User: The target is the archaeal sulfurtransferase TusA: MEKLDVRGKVCPLPLFYAKRKISEMEPGEELEVITDDQTAKETIPKWSKIHDQEVVSIEDEDDFIRIRIRKRK

The starting nanobody, numbered sequentially like the target, is: QVQLVESGGGSVQAGGSLRLSCAASGVTSIIEVMGWFRQAPGKQREFVAAIIVEDGDTYYADSVKGRFTITRDNAKNTMYLQMDSLKPEDTAVYYCNALLEIRRDRFEEYWGQGTQVTVSS

In silico complex, binder last:
């Protein structure tokens, strides 16, 4: 499980950092992204689906959003 | 030193258009992301538009989708924001922003001084 805390960053930086982190991962590994940017809640899952990654979950917390993505294969 | 300089701001009537430019100078590193933010009086700075340089993907705030278009001239390190169908709610100081990789896995954000856009009804 890889972790990425991008709270305090605004669009498109959460996505930019998530993309870079996923590119370094092996297929089957999961990335947990922590963000407080509401735009990232839409952009990160959209990007992941377009690029054939799995969006495992999107969880709204009181002060942040937790997005989990699995790199396919 | 890295400098971002905005231009193209001004006053226009509602329904009009403006084009903002952001020129980056003193750049010795890779520019990864460029974008536009805006801040109206008494409000927090908000995201407007951005482009991820490597793949050319663009992103827009919902409030400006379909009206604003961000583009970049790779040869000049210059970014543009075409603003059409302007509304009084678009009145703000517009800031250029860039994310640079200054060393392997080391990133720094740079900001311009801002340019005023005023849209009158």
């Amino acid at each position: 499980m890889e972790k990425l805390d991008v709270r305090g960053k605004v669009c498109p930086l959460p996505l930019f950092y998530a993309k870079r982190k996923i590119s370094e991962m092996e297929p089957g590994e999961e990335l947990e992204v922590i963000t407080d940017d509401q735009t990232a809640k839409e952009t990160i899952p959209k990007w992941s689906k377009i690029h054939d990654q799995e969006v495992v979950s999107i969880e709204d917390e009181d002060d942040f959003i937790r997005i989990r993505i699995r790199k396919r294969k | 030193q890295v400098q971002l300089v905005e231009s193209g701001g001004g006053s226009v009537q509602a329904g009009g258009s403006l084009r903002l430019s952001c020129a980056a100078s003193g750049v010795t590193s890779i520019i990864e992301v460029m974008g536009w933010f805006r801040q109206a009086p008494g409000k927090q700075r908000e995201f407007v538009a951005a482009i991820i340089v490597e793949d050319g993907d663009t992103y827009y705030a919902d409030s400006v989708k379909g009206r604003f278009t961000i583009t970049r001239d790779n040869a000049k390190n210059t970014m543009y924001l075409q603003m059409d169908s302007l509304k009084p709610e678009d009145t703000a100081v517009y800031y250029c922003n860039a994310l640079l990789e200054i060393r392997r896995d080391r990133f720094e954000e740079y900001w311009g001084q801002g340019t005023q856009v005023t849209v009158s009804s």

Model: Every structure and binding outcome here is a model's prediction, with no assay behind it.

User: In the first trial, where does I52→F/D57→E land relative to the starting design?

Model: Above it in predicted binding, so it becomes the working design. Both positions are in CDR2. I52 packs only against the target's F16, while F52 also reaches P12, L15 and K19. D57 grazes target K19, whereas the longer E57 hydrogen-bonds to H51 and packs against it. Binder E101 loses its salt bridge to target R20. Extra reach plausibly helps at both sites, but their contributions can't be separated.

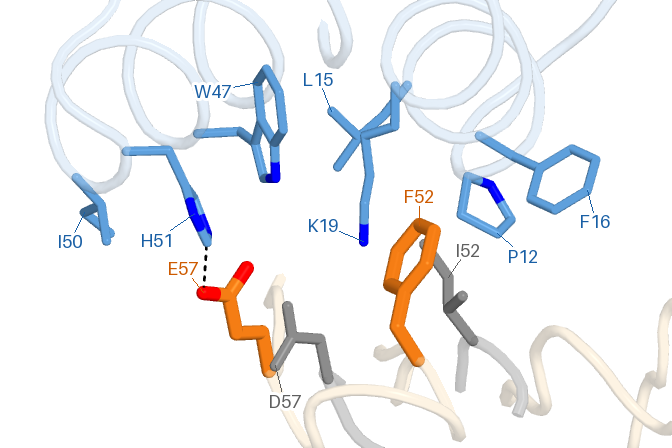
I52→F/D57→E beside target P12, L15, F16, K19 and H51, with old side chains gray, new ones orange and target residues blue. In every panel, a dashed line is a polar contact in that particular model; some don't hold up in repeat predictions, and the text doesn't count them.

User: Does A50→V disrupt the working design's association with the target?

Model: Yes, predicted association weakens, so A50 stays. Either side chain at this CDR2 position rests against target P12. With valine, however, binder F52 loses P12 and framework F37 loses target V10. In this setting, the branched side chain may displace its neighbours' contacts.

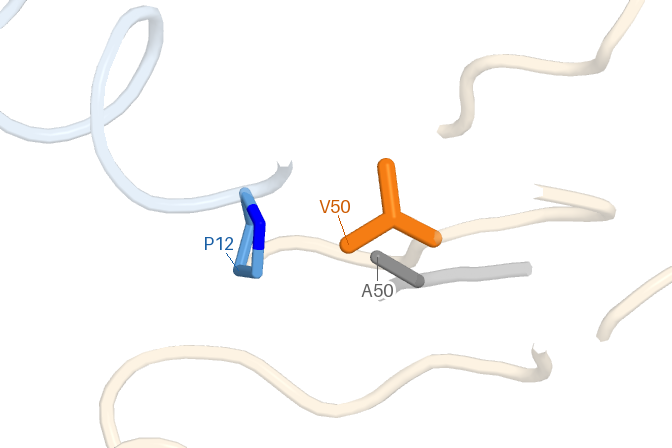
A50→V beside target P12.

User: Is A50→Q/F107→Y worth pursuing for binding?

Model: No, it is predicted to bind far worse, and the model cannot place it reliably. In the working design, A50 touches target P12, and F107 in CDR3 lies against target F16, Y17 and R20. Both edits add size and polarity at largely nonpolar contacts, so either could be responsible.

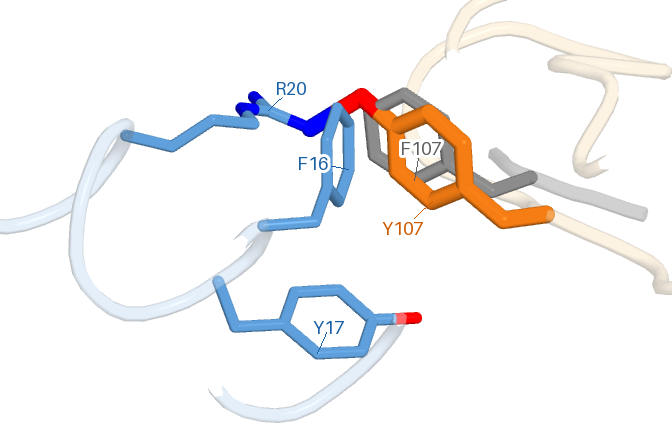
F107→Y with target F16, Y17 and R20.

User: How does Y59→G/F107→H affect affinity?

Model: Predicted affinity drops sharply, with no dependable pose. Y59 in CDR2 packs against target L15, T43 and K46, and glycine removes that side chain entirely. Histidine puts a smaller, more polar ring at 107. The pair probably weakens separate patches of packing at once.

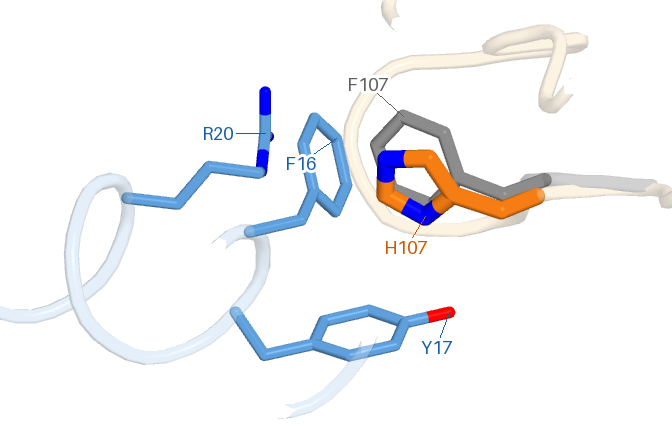
F107→H overlaid on the working design's pose, with target F16, Y17 and R20.

User: Does D55→S/D105→K retain, exceed or fall short of the working design's binding?

Model: It falls short in the prediction. D55 in CDR2 forms a salt bridge with target K19, which serine only brushes. In CDR3, D105 pairs with target R20, while lysine pairs with E24 instead. Binder F47 also loses target T39, and E57 its packing on H51. The new charge pair apparently doesn't make up for these losses.

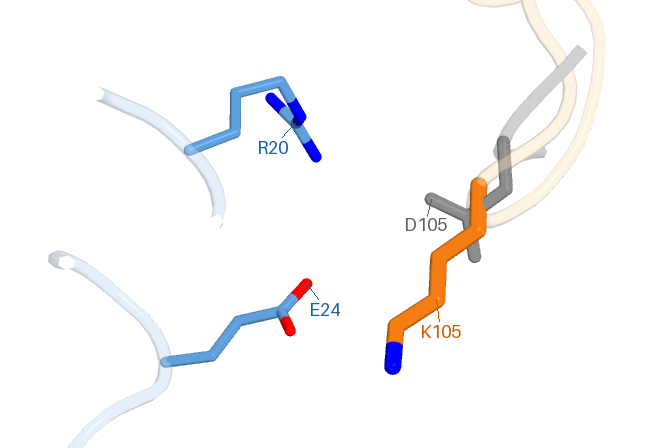
D105→K with target R20 and E24.

User: Where does E32→Q land?

Model: About level with the working design in predicted binding, so E32 stays. This CDR1 residue leans on target F16 as either glutamate or glutamine. They are similar in shape, which suggests that the charge matters little here.

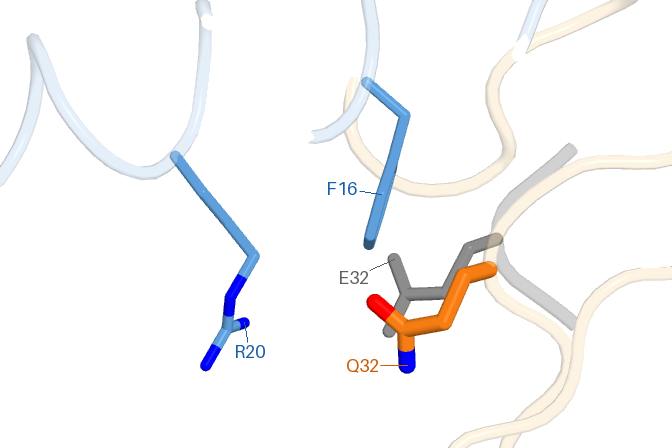
E32→Q near target F16 and R20.

User: Does F52→W disrupt association?

Model: Yes, predicted association is severely disrupted, and no trustworthy pose emerges. F52 fits among target P12, L15, F16 and K19. Tryptophan is also aromatic, but its larger double ring is probably too bulky for that space.

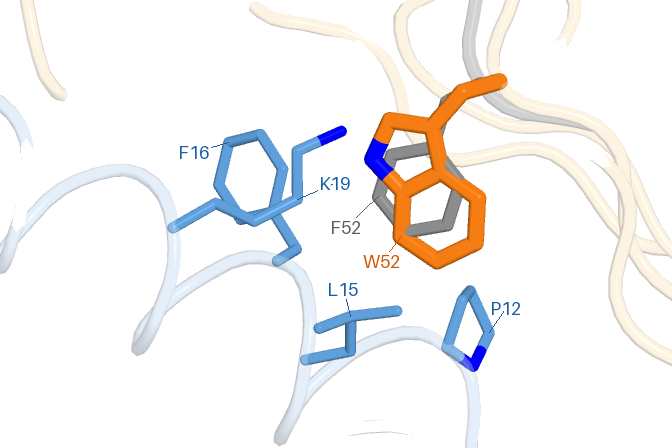
F52→W among target P12, L15, F16 and K19.

User: Is E32→Q/A50→V/D105→E worth pursuing?

Model: No, it is expected to bind worse. Q32 still touches target F16, and V50 touches P12. E105 keeps the salt bridge to target R20 but sits near the like-charged E24. Binder F37 again loses target V10. Valine is a reasonable suspect given its result alone, though E105 may contribute.

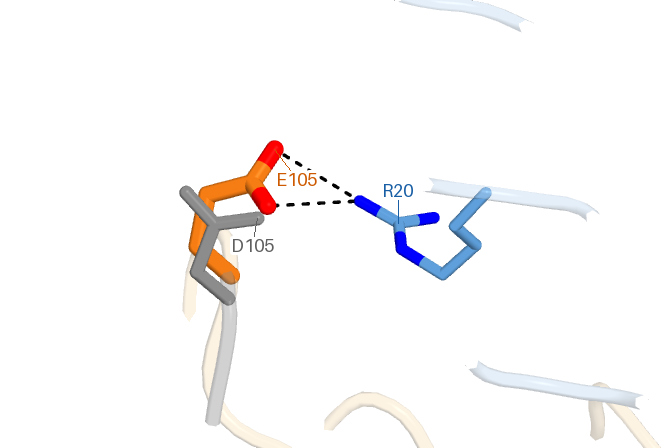
D105→E beside target R20.

User: What does Y59→S/F107→N do to affinity?

Model: Computed affinity falls steeply, and the binder's placement becomes uncertain. Small polar side chains replace the rings that cover target L15, T43 and K46 from position 59, and F16, Y17 and R20 from 107. Lost packing is the likely cause, though neither edit is isolated.

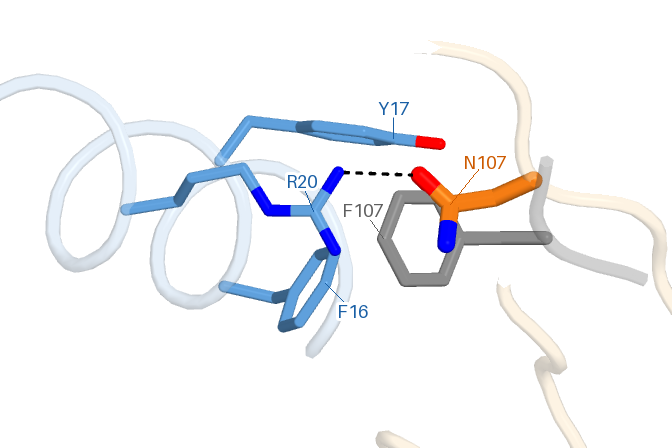
F107→N with target F16, Y17 and R20.

User: Does E109→Y retain, exceed or fall short of the working design's binding?

Model: It is predicted to fall short. E109 in CDR3 lies against target L13, and tyrosine keeps that contact while adding P12. The contacts don't explain the decline, and they show that touching more of the target need not help.

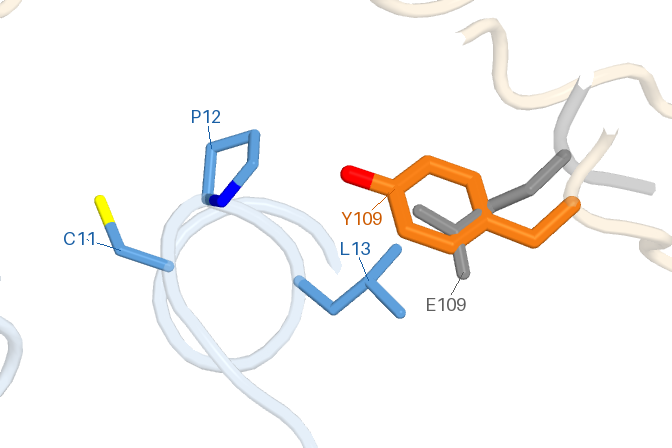
E109→Y near target C11, P12 and L13.

User: Where does L99→A/D105→E/E109→L land?

Model: Above the working design in predicted binding, and all three CDR3 edits carry forward. Shortening L99 gives up target F16 but keeps L13. E105 preserves the salt bridge to target R20, and L109 offers L13 a hydrophobic partner in place of a charged one.

The rest of the interface shifts too. Binder F37 trades target V10 for C11, E57 gains packing on W47, and Y59 gains I50, while binder A50 and F52 draw away from P12. The binder may be settling into a better fit, but no single edit can be credited.

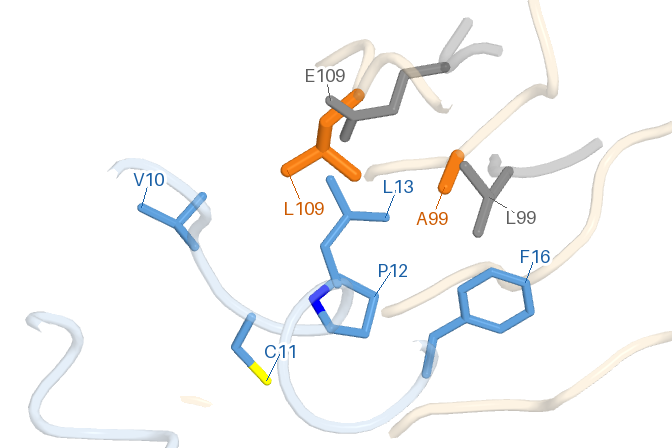
L99→A/E109→L near target V10, C11, P12, L13 and F16.

User: Does F52→S/F107→Y disrupt association?

Model: Yes, heavily, according to the model, which finds no reliable pose. Serine removes the ring that now covers target L15, F16 and K19, while tyrosine adds a hydroxyl near F16, Y17 and R20. Both edits alter the packing around target F16, which may explain the decline.

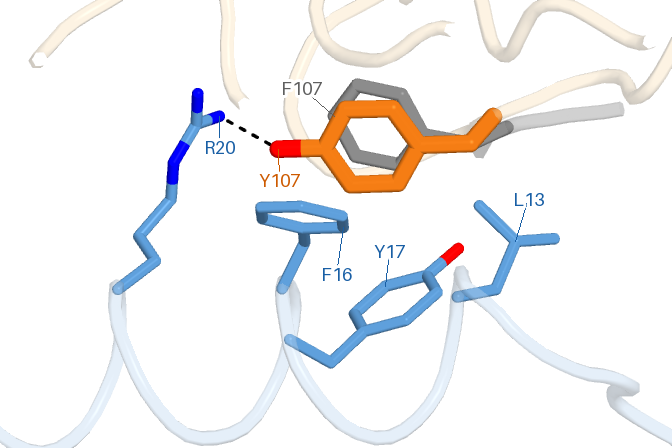
F107→Y with target L13, F16, Y17 and R20.

User: Is N97→T/E105→P/L109→K worth pursuing?

Model: No, its predicted binding is much worse. N97 in CDR3 hydrogen-bonds to the backbone of target C11, while threonine makes no lasting contact. Proline gives up the R20 salt bridge and only skims target Y17. K109 takes up a hydrogen bond to the C11 backbone but leaves L13. Binder F47 and Y59 also lose target T39 and I50, respectively. The replacement bond seems too little to offset all this.

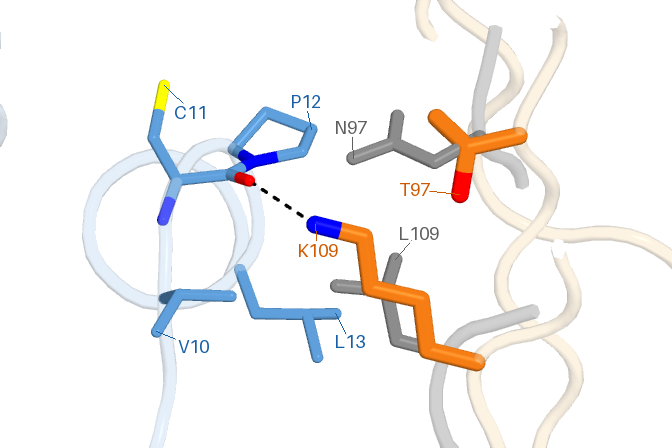
N97→T/L109→K near target V10, C11, P12 and L13.

User: How does F52→Y/E57→Q affect affinity?

Model: Modelled affinity decreases greatly, with no convincing pose. In the working design, E57 forms a salt bridge with target K19, hydrogen-bonds to W47 and H51, and packs on W47. Glutamine cannot keep the salt bridge, and tyrosine brings a hydroxyl to the site by target L15, F16 and K19. Either modest chemical change could be costly.

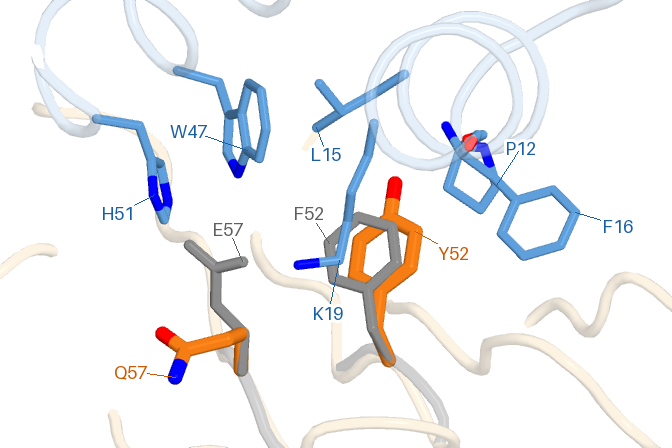
F52→Y/E57→Q overlaid on the working design's pose, with target L15, F16, K19, W47 and H51.

User: Does F107→A/L109→G retain, exceed or fall short of the working design's binding?

Model: It falls short in the model, and the binder adopts a different pose. Packing from 107 on target F16, Y17 and R20 disappears, as does that from 109 on L13. Instead, A107 makes a backbone-to-backbone hydrogen bond with target G8, which G109 just grazes. The larger side chains together probably help hold the original orientation.

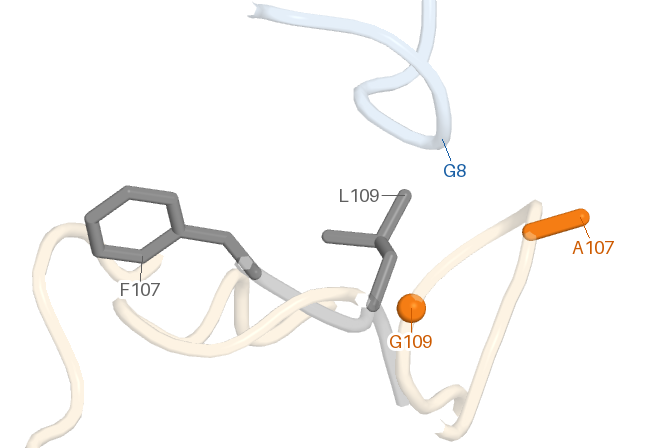
F107→A/L109→G near target G8, with the earlier binder overlaid on the new pose.

User: Where does F52→Q/E57→F land?

Model: Far below the working design in predicted binding, without a pose that can be trusted. Glutamine puts a polar group where the ring meets target L15 and F16. Phenylalanine at 57 can neither pair with target K19 nor hydrogen-bond to W47 and H51. Both sites plausibly receive unsuitable chemistry.

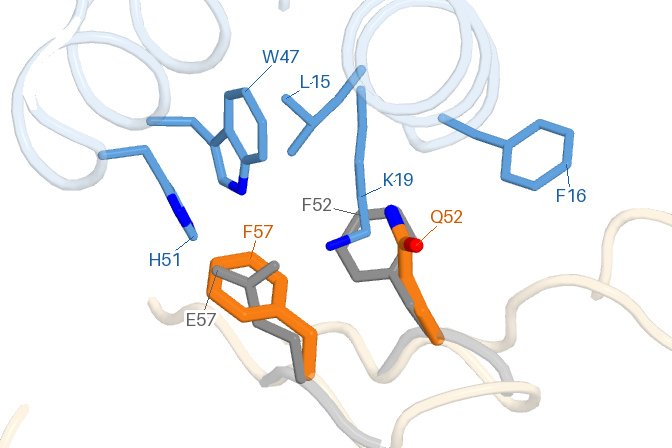
F52→Q/E57→F overlaid on the working design's pose, with target L15, F16, K19, W47 and H51.

User: Does F52→M disrupt association?

Model: Yes, the predicted disruption is large. Methionine keeps target L15 and K19 but loses F16. Binder V33 also loses F16, F37 loses P12, and E57 loses its salt bridge to K19. New salt bridges, from binder E54 to K19 and E101 to R20, don't rescue it, and E105 moves near target E24. Together with the tryptophan result, this suggests that position 52 needs phenylalanine's size and flat shape as well as hydrophobicity.

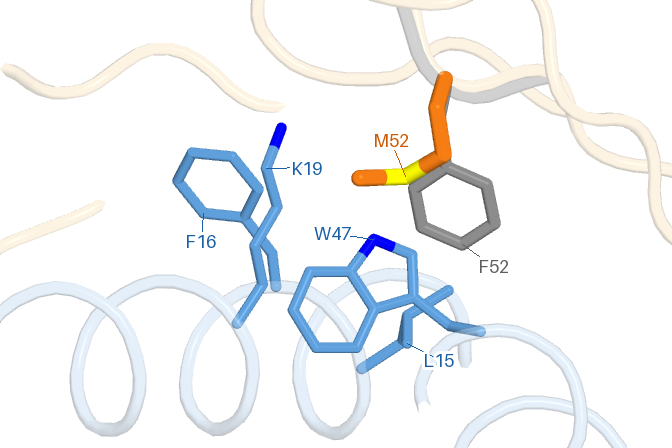
F52→M near target L15, F16, K19 and W47, with the earlier binder overlaid on the new pose.

User: Is A50→V worth pursuing in the current working design?

Model: Yes, it is predicted to bind far better, and it is kept. A50 now only grazes target P12, and valine restores the packing. Framework F47 gains target T43, although Y59 loses L15. The same edit lowered predicted binding earlier, when alanine already reached P12. The CDR3 edits adopted since then seem to have opened a gap that valine can fill.

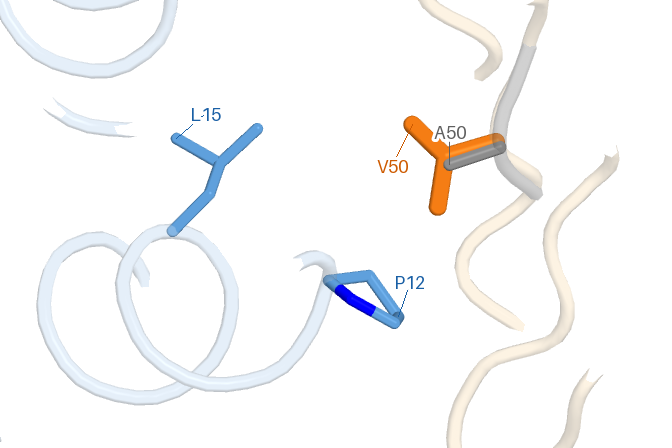
A50→V beside target P12 and L15.

User: Which design is best overall, and what does this target want from a binder?

Model: The best carries A50→V/I52→F/D57→E/L99→A/D105→E/E109→L. It has a confidently modelled interface and far better predicted binding than the start. Its sequence is: QVQLVESGGGSVQAGGSLRLSCAASGVTSIIEVMGWFRQAPGKQREFVAVIFVEDGETYYADSVKGRFTITRDNAKNTMYLQMDSLKPEDTAVYYCNAALEIRRERFELYWGQGTQVTVSS

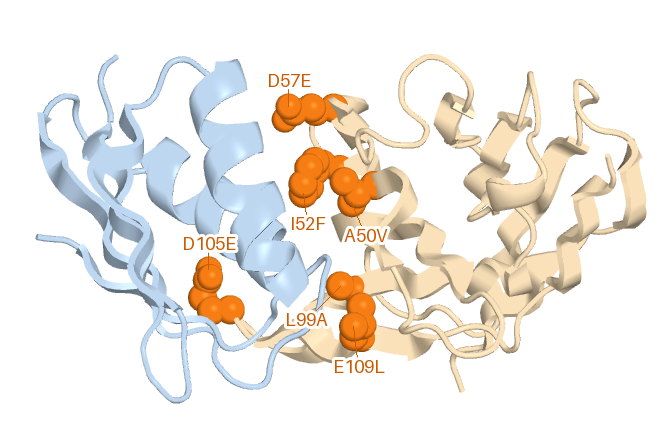
The final complex, with the target pale blue, the binder pale orange and side chains that differ from the start as orange spheres.

The predictions favor hydrophobic cover over the target's stretch from C11 to Y17. Binder F52 and F107 both pack on F16, with the evidence clearest for F52, since position 107 never changes alone. V33, F37 and V50 meet target P12, and A99 and L109 meet L13. Binder F47 reaches target T39 and T43, while Y59 covers T43, W47 and I50.

Around this core, the favored design places acids opposite the target's basic residues: D55 and E57 with K19, E105 with R20, and framework D62 with K46. Hydrogen bonds run from binder E57 to target W47 and H51, and from N97 to the C11 backbone. Position 32 accepts an acid or an amide.

The predictions argue against tryptophan or methionine at 52, tyrosine at 109, and combinations that strip the aromatic packing or remove those salt bridges. At binder position 50, they favor valine only once the surrounding fit leaves room beside target P12.